The starting design is a nanobody with no reliable predicted position on its target, the protein component of ribonuclease P from Pseudomonadota. All structures and binding effects described here are calculated, and none is measured.

Target sequence: MQRLTKHQRIRTRPEYGRVFNQSKKIHSPHFTLLVHWTMQDQPARLGLIISKKAAPKAVDRNRIKRLVRESFRRQKSLKAADYVVVAKPSVKQLTNQQVLTCLQHLWQRI

Starting nanobody: QVKLEESGGGLVQAGGSLRLSCAASGSISSIFFMGWFRQAPGKEREFVADIIIDDGSIYYADSVKGRFTIYRDNYKNTVYLQMNSLKPEDTAVYYCNALDLDTIRQYWGQGTQVTVSS

The predicted pose of the binder on its target:
Amino acid sequence: MQRLTKHQRIRTRPEYGRVFNQSKKIHSPHFTLLVHWTMQDQPARLGLIISKKAAPKAVDRNRIKRLVRESFRRQKSLKAADYVVVAKPSVKQLTNQQVLTCLQHLWQRI
Amino acid sequence: QVKLEESGGGLVQAGGSLRLSCAASGSISSIFFMGWFRQAPGKEREFVADIIIDDGSIYYADSVKGRFTIYRDNYKNTVYLQMNSLKPEDTAVYYCNALDLDTIRQYWGQGTQVTVSS
């Protein structure tokens, strides 16, 4: 599984704050996607918020993180933006394939 | 909603110490980050420190690392910023900040002035 480069990640607390302050919010049963549009010459970047409330076990949080990163990496035509994926508590009951399917539908609604 | 109330600011000589407090009230069960930003006159608001409420992970801006300590009181929903070895460059209005996952919003306190004289 290939990892995201540093240029594909939201890396600092202020960057997360800007996304929360000003973003398009796309709600779904298992995730909320925040989209903060950036300059068109910038890469699309991913941030993740998976609380213990959403996934109490560390192994489950890591599983969801990997699936979100994989799903993001598969998107070849995302516009330049900072994307934050917030997991909801219902995500812990999903299989890997269900998570990937939910995320695919979420990306299509941008 | 979330209400944040800062206290503890004031005037102090360089090399001195202050402790800021931020009390959170209201619908606080989904707060994920709590922490501090600051804004000097004519400058943009900048990050200082925060805590992830879930696991207690702490993050500092490079400019304050080693001098400032953030910690929380679990019983009072209060976050503190212990500021030691203060410099004139630390002069700013300090704002408490919380990020809430239910509303998907940041909340800010009113700010408390910290003035460090040389």

Residues are numbered sequentially along each chain, without an antibody numbering scheme. Mutations are always in the nanobody, whose binding loops are CDR1, CDR2 and CDR3. Each design is built on the running best and compared with it.

What does N97I, in CDR3, do to the starting design?

Prediction: It ranks worse. A polar amide becomes a branched hydrocarbon, but neither version settles on the target, so no contact explains the drop.

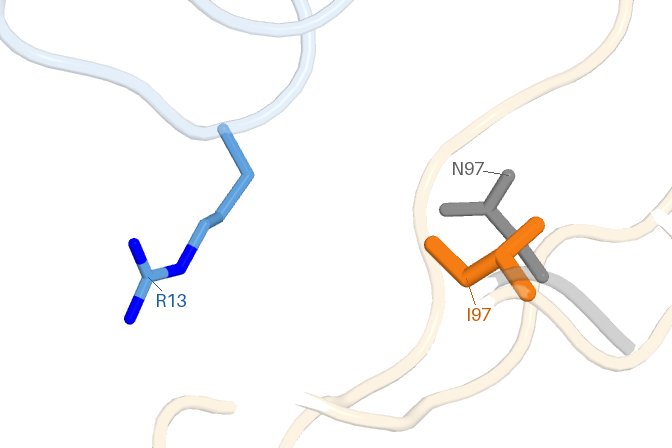
N97I near target Arg13, with the old side chain gray, the new one orange and target residues blue. Each close-up shows one of several predicted models, with close polar atoms joined by dashes; only those that persist from model to model count as bonds in the text.

How does F32Y, in CDR1, compare?

Prediction: This design scores below the start. The ring gains a hydroxyl and the pose stays uncertain, leaving the cause unclear.

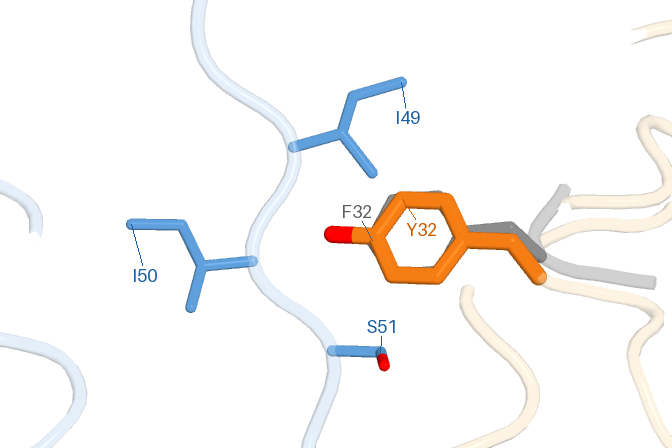
F32Y with target Ile49, Ile50 and Ser51.

What follows from L99I in CDR3?

Prediction: The ranking is essentially unchanged. Moving the branch of this hydrophobic side chain yields no dependable pose, and the start remains the running best.

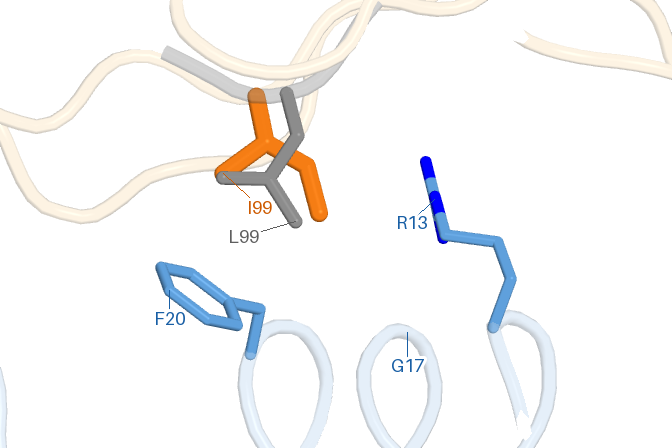
L99I with target Arg13, Gly17 and Phe20.

What happens with D55N and I58T in CDR2, together with I104L in CDR3?

Prediction: The modelled interface improves, and this becomes the running best. A definite pose now appears. The nanobody's Leu104 rests against target Phe20, Lys25 and Thr32, where a leucine suits the aromatic ring and the nonpolar parts of the other side chains. Its Asn55 only grazes target Lys52, and its Thr58 makes no lasting contact. Leu104 has the clearest interface role, but the gain belongs to the mutations as a group.

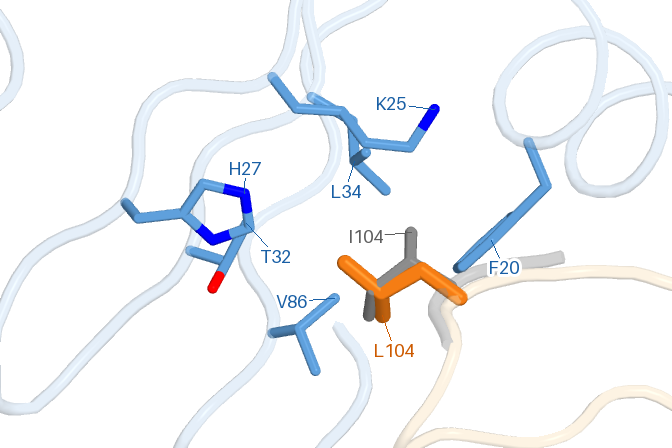
I104L with target Phe20, Lys25, His27, Thr32, Leu34 and Val86.

How does a design with F32L, D54Y and L99W, one in each CDR, fare?

Prediction: It scores far below the running best, and the pose is lost. Before, the nanobody's Phe32 lay against target Ile49 and Ser51, its Asp54 hydrogen-bonded with target Lys52, and its Leu99 met target Phe20. Shrinking the first or enlarging the others could each spoil the fit, and their effects cannot be separated.

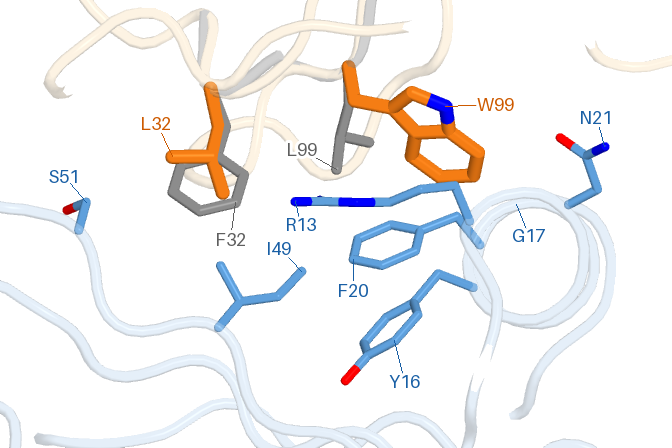
L99W and F32L laid onto the earlier pose, with target Arg13, Phe20, Ile49 and Ser51 among the residues drawn.

What is the effect of F32Q by itself?

Prediction: The predicted effect is strongly negative, and no stable placement remains. Glutamine puts a flexible, polar amide where the nanobody's ring covered target Ile49 and Ser51. Since nothing else changes, this suggests that a broad, largely nonpolar face is needed against the isoleucine.

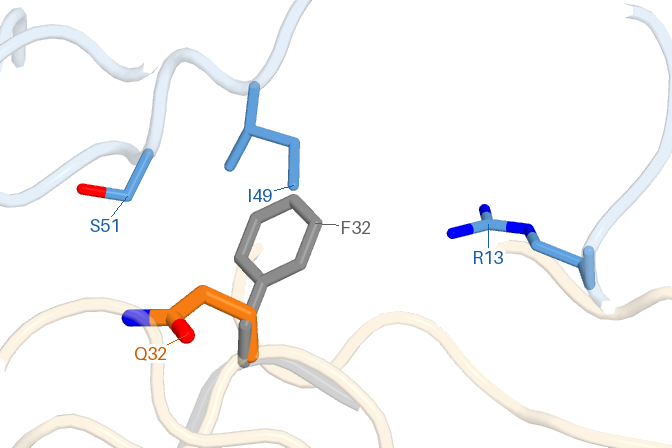
F32Q laid onto the earlier pose, with target Arg13, Ile49 and Ser51.

Where does combining N55E in CDR2 with L101H and Q106T in CDR3 lead?

Prediction: The design ranks much worse and has no trustworthy pose. The nanobody's Asn55 only brushed target Lys52, but its Leu101 packed against target Ile49, and its Gln106 hydrogen-bonded to the target helix at Asn21 and the Gly17 backbone. Histidine is more polar than leucine, and threonine lacks glutamine's reach. Either could matter, as could the added charge.

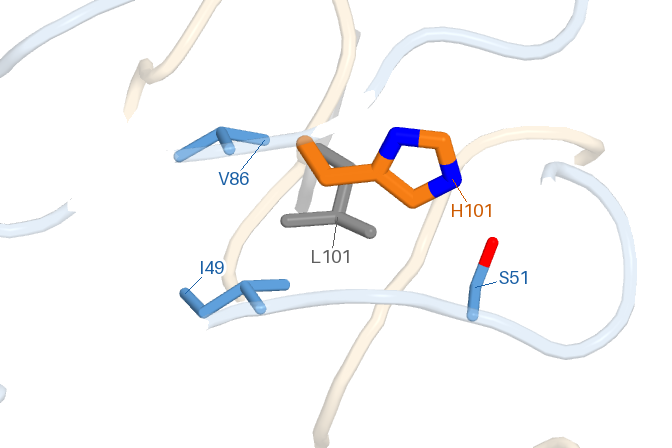
L101H with target Ile49, Ser51 and Val86.

What do D54G and Y59N, both in CDR2, bring?

Prediction: The modelled interaction gets weaker, and the pose becomes uncertain. The nanobody's Asp54 lay against target Lys52, with hydrogen bonds involving both backbones, while its Tyr59 leaned on target Arg13. Glycine removes a side chain and may loosen the loop, though this pair does not isolate its effect.

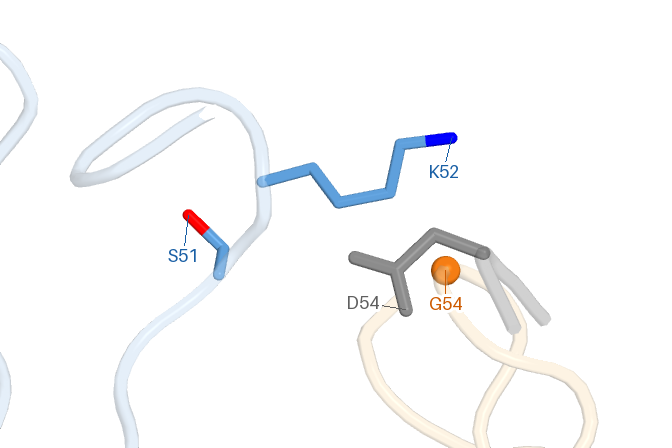
D54G with target Ser51 and Lys52.

How does Y59T, in CDR2, rank?

Prediction: It ranks better and is carried forward. The small threonine keeps no regular contact with the target, and the nanobody's Ile52 also leaves target Arg13. Its Phe33 now packs against that arginine, its Asn97 hydrogen-bonds to it, and its Leu101 reaches target Phe20. The benefit seems to come from this rearrangement, and may depend on the surrounding residues.

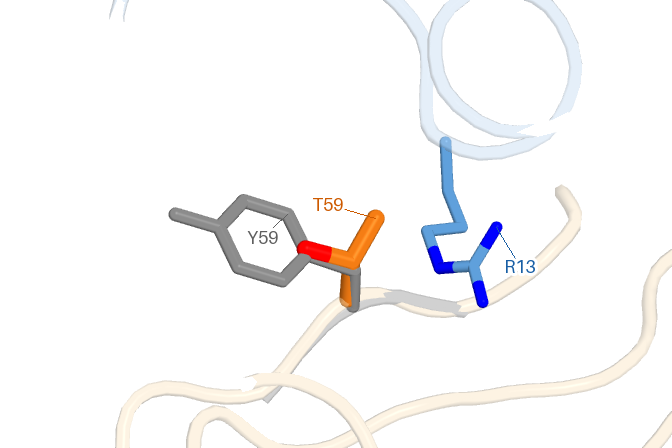
Y59T with target Arg13.

What results from F33D in CDR1 with A98V in CDR3?

Prediction: The modelled interaction gets much stronger, and both mutations join the running best. The nanobody's Phe33 only packed against target Arg13, whereas Asp33 also forms a salt bridge, pairing its negative charge with the arginine's positive one. Its Val98 just skims Arg13, which the alanine did not steadily reach. The salt bridge is a plausible cause, though neither mutation is tested alone.

Elsewhere, the nanobody's Phe37 gains target Pro14, and its Leu104 trades target Phe20 for Val86. Its Phe32 leaves target Ser51, and its Gln106 loses the hydrogen bond to target Asn21.

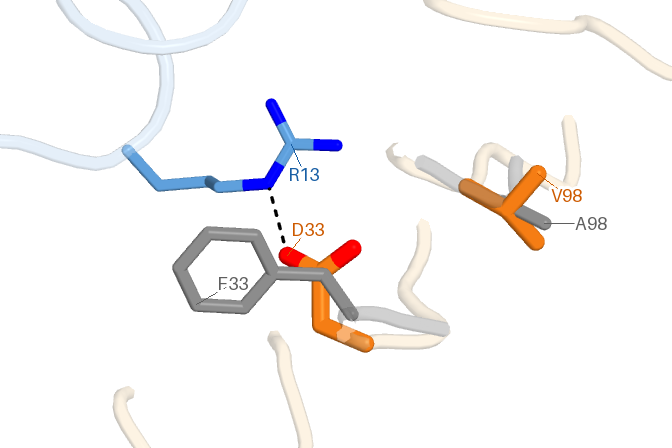
F33D and A98V with target Arg13.

What happens when F32Y and D33Y in CDR1 accompany L101P in CDR3?

Prediction: The modelled interface deteriorates sharply, leaving no clear pose. The nanobody's Tyr33 cannot form the salt bridge to target Arg13. Proline constrains the backbone where its Leu101 covered target Phe20 and Ile49, and a hydroxyl is added to its Phe32, which also met Ile49. The first two changes look more disruptive, but that is an inference.

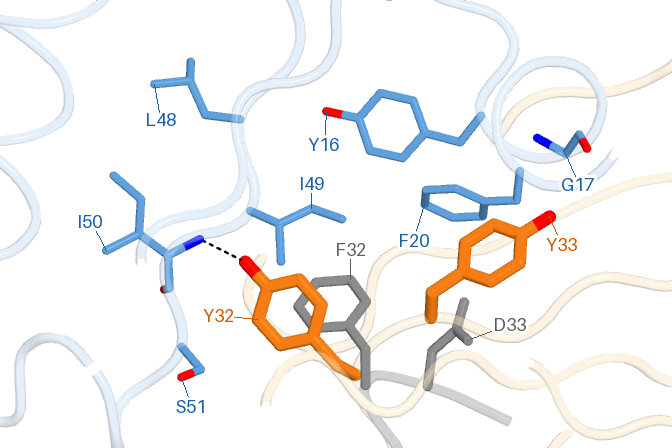
F32Y and D33Y, with target Tyr16, Phe20, Ile49 and Ser51 among the residues drawn.

How do V98A and L104F, both in CDR3, perform?

Prediction: The predicted effect is negative. The nanobody's residue 98 grazes target Arg13 in either form. Its Phe104 keeps the leucine's contacts with target Lys25, Thr32 and Val86 and extends to Phe20, His27 and Leu34. Wider contact therefore does not guarantee a better design. The ring may fit awkwardly, or the valine may have helped shape the loop.

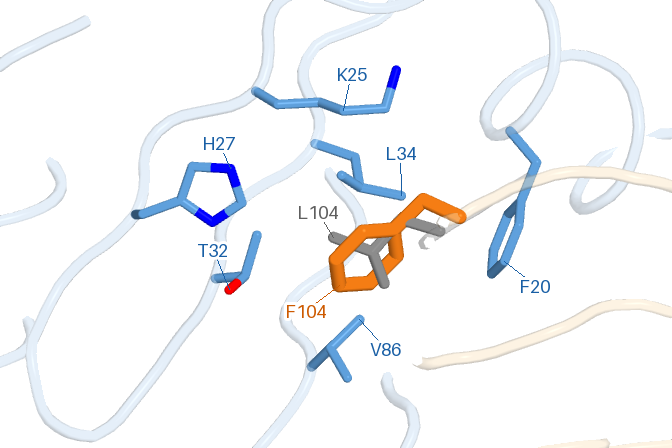
L104F with target Phe20, Lys25, His27, Thr32, Leu34 and Val86.

What does L101H do on its own?

Prediction: It ranks far worse. The nanobody's Leu101 spanned target Phe20 and Ile49, while histidine retains only Ile49. A new salt bridge between the nanobody's Asp102 and target Lys53 does not compensate. A polar ring probably suits this hydrophobic patch poorly, which also fits the earlier design containing L101H.

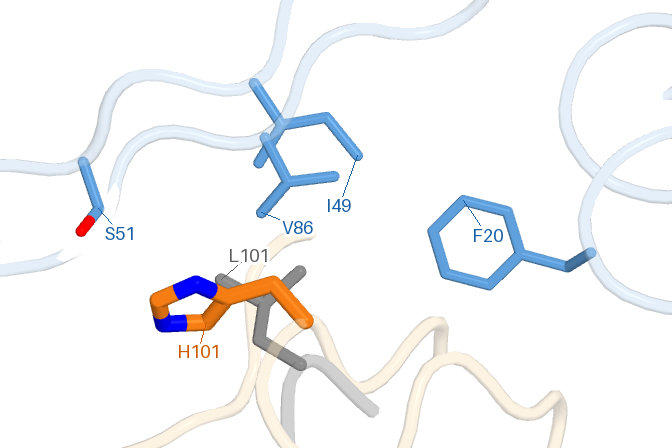
L101H with target Phe20, Ile49, Ser51 and Val86.

What is the outcome of D50S in CDR2 with V98T and L99A in CDR3?

Prediction: This design scores below the running best. The nanobody's Asp50 formed a salt bridge with target Arg13, which serine hardly reaches. Its Ala99 keeps target Phe20 but loses the leucine's contact with Arg13, and its Thr98 is as marginal there as valine. Its Phe37 also leaves target Pro14. Hydrogen bonds appear from the nanobody's Ser30 to target Lys53 and from its Gln106 to target Asn21, but apparently do not offset the looser hold on the arginine.

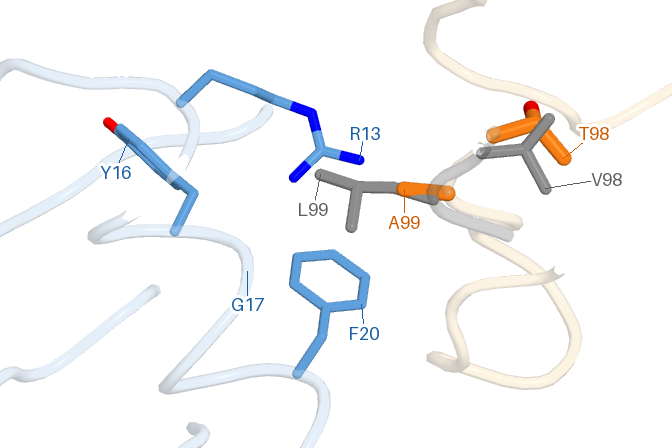
L99A and V98T with target Arg13, Tyr16, Gly17 and Phe20.

How does pairing D33S in CDR1 with D50E in CDR2 turn out?

Prediction: The modelled interaction gets weaker. The nanobody's longer Glu50 preserves its salt bridge to target Arg13, but its Ser33 loses that pairing and makes only faint contact. Its Phe37 shifts from target Pro14 to Arg13. The arginine seems to prefer acids at both positions, although glutamate's extra length may also carry a cost.

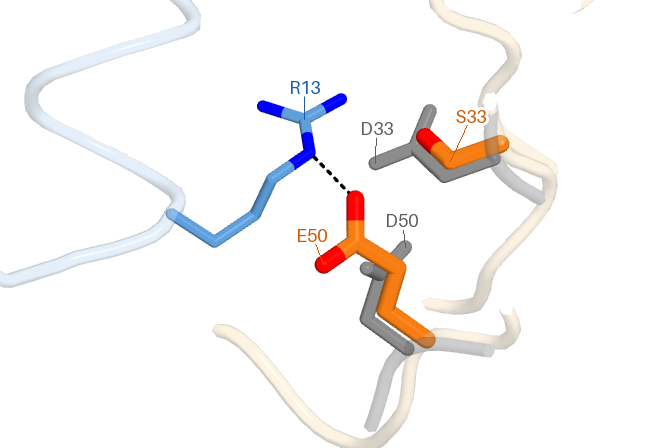
D50E and D33S with target Arg13.

What does F32Y do in the current running best?

Prediction: It scores about level, and the running best keeps phenylalanine. Tyrosine packs against target Ile49 in the same way, suggesting that the ring matters and the hydroxyl is tolerated here. The same mutation ranked worse in the starting design, so its effect depends on context.

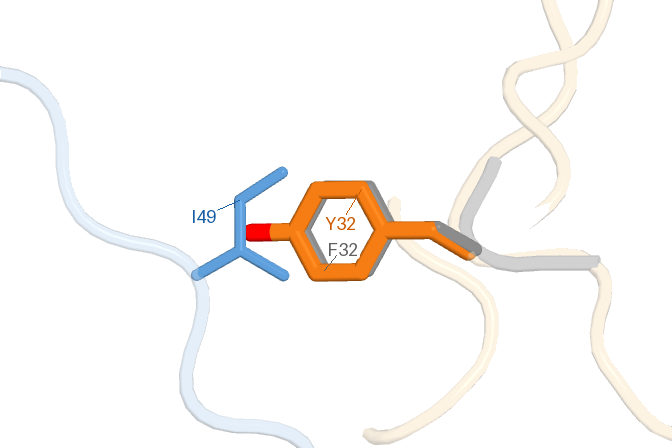
F32Y with target Ile49.

What comes of T59Y, which restores the original CDR2 tyrosine?

Prediction: The predicted effect is roughly neutral, and threonine stays. Neither side chain holds a contact with the target. The nanobody's Asp50 loses its salt bridge to target Arg13, while its Phe37 gains contact with that arginine. These changes may balance, and threonine's earlier advantage is not evident in this setting.

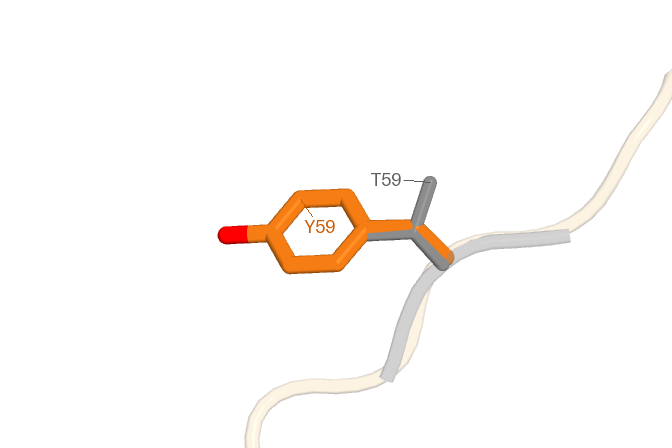
T59Y, with no target residue close enough to be drawn.

The best design overall carries F33D, D55N, I58T, Y59T, A98V and I104L. It ranks far better than the start and has a well-defined predicted interface.

Final nanobody: QVKLEESGGGLVQAGGSLRLSCAASGSISSIFDMGWFRQAPGKEREFVADIIIDNGSTTYADSVKGRFTIYRDNYKNTVYLQMNSLKPEDTAVYYCNVLDLDTLRQYWGQGTQVTVSS

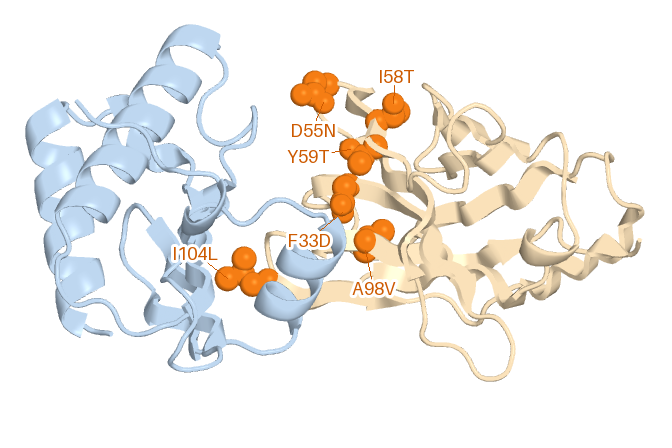
The whole final complex, with the target pale blue, the nanobody pale orange and side chains that differ from the start as orange spheres.

The predictions favor a binder that surrounds target Arg13 with acidic and polar groups. The nanobody's Asp33 and Asp50 supply salt bridges, while its Asn97 and Gln106 supply hydrogen bonds, with Gln106 also reaching the target's Gly17 backbone. Its framework residues Phe37 and Phe47 cover neighboring target Pro14, and its Asp54 hydrogen-bonds with the target loop at Lys52.

They also favor hydrophobic side chains of suitable size beside this charged center: an aromatic ring at nanobody position 32 against target Ile49, Leu99 against target Arg13 and Phe20, Leu101 across target Phe20 and Ile49, and Leu104 on the target strands at Lys25, Thr32 and Val86.

The clearest changes to avoid are glutamine at nanobody position 32 and histidine at 101, each predicted to be very costly alone. Designs that remove the acid at 33, 50 or 54, resize Leu99 or enlarge Leu104 also rank worse, though always alongside other mutations. In these models, extra contacts or a new salt bridge to target Lys53 are no substitute for a good fit at Arg13, Phe20 and Ile49.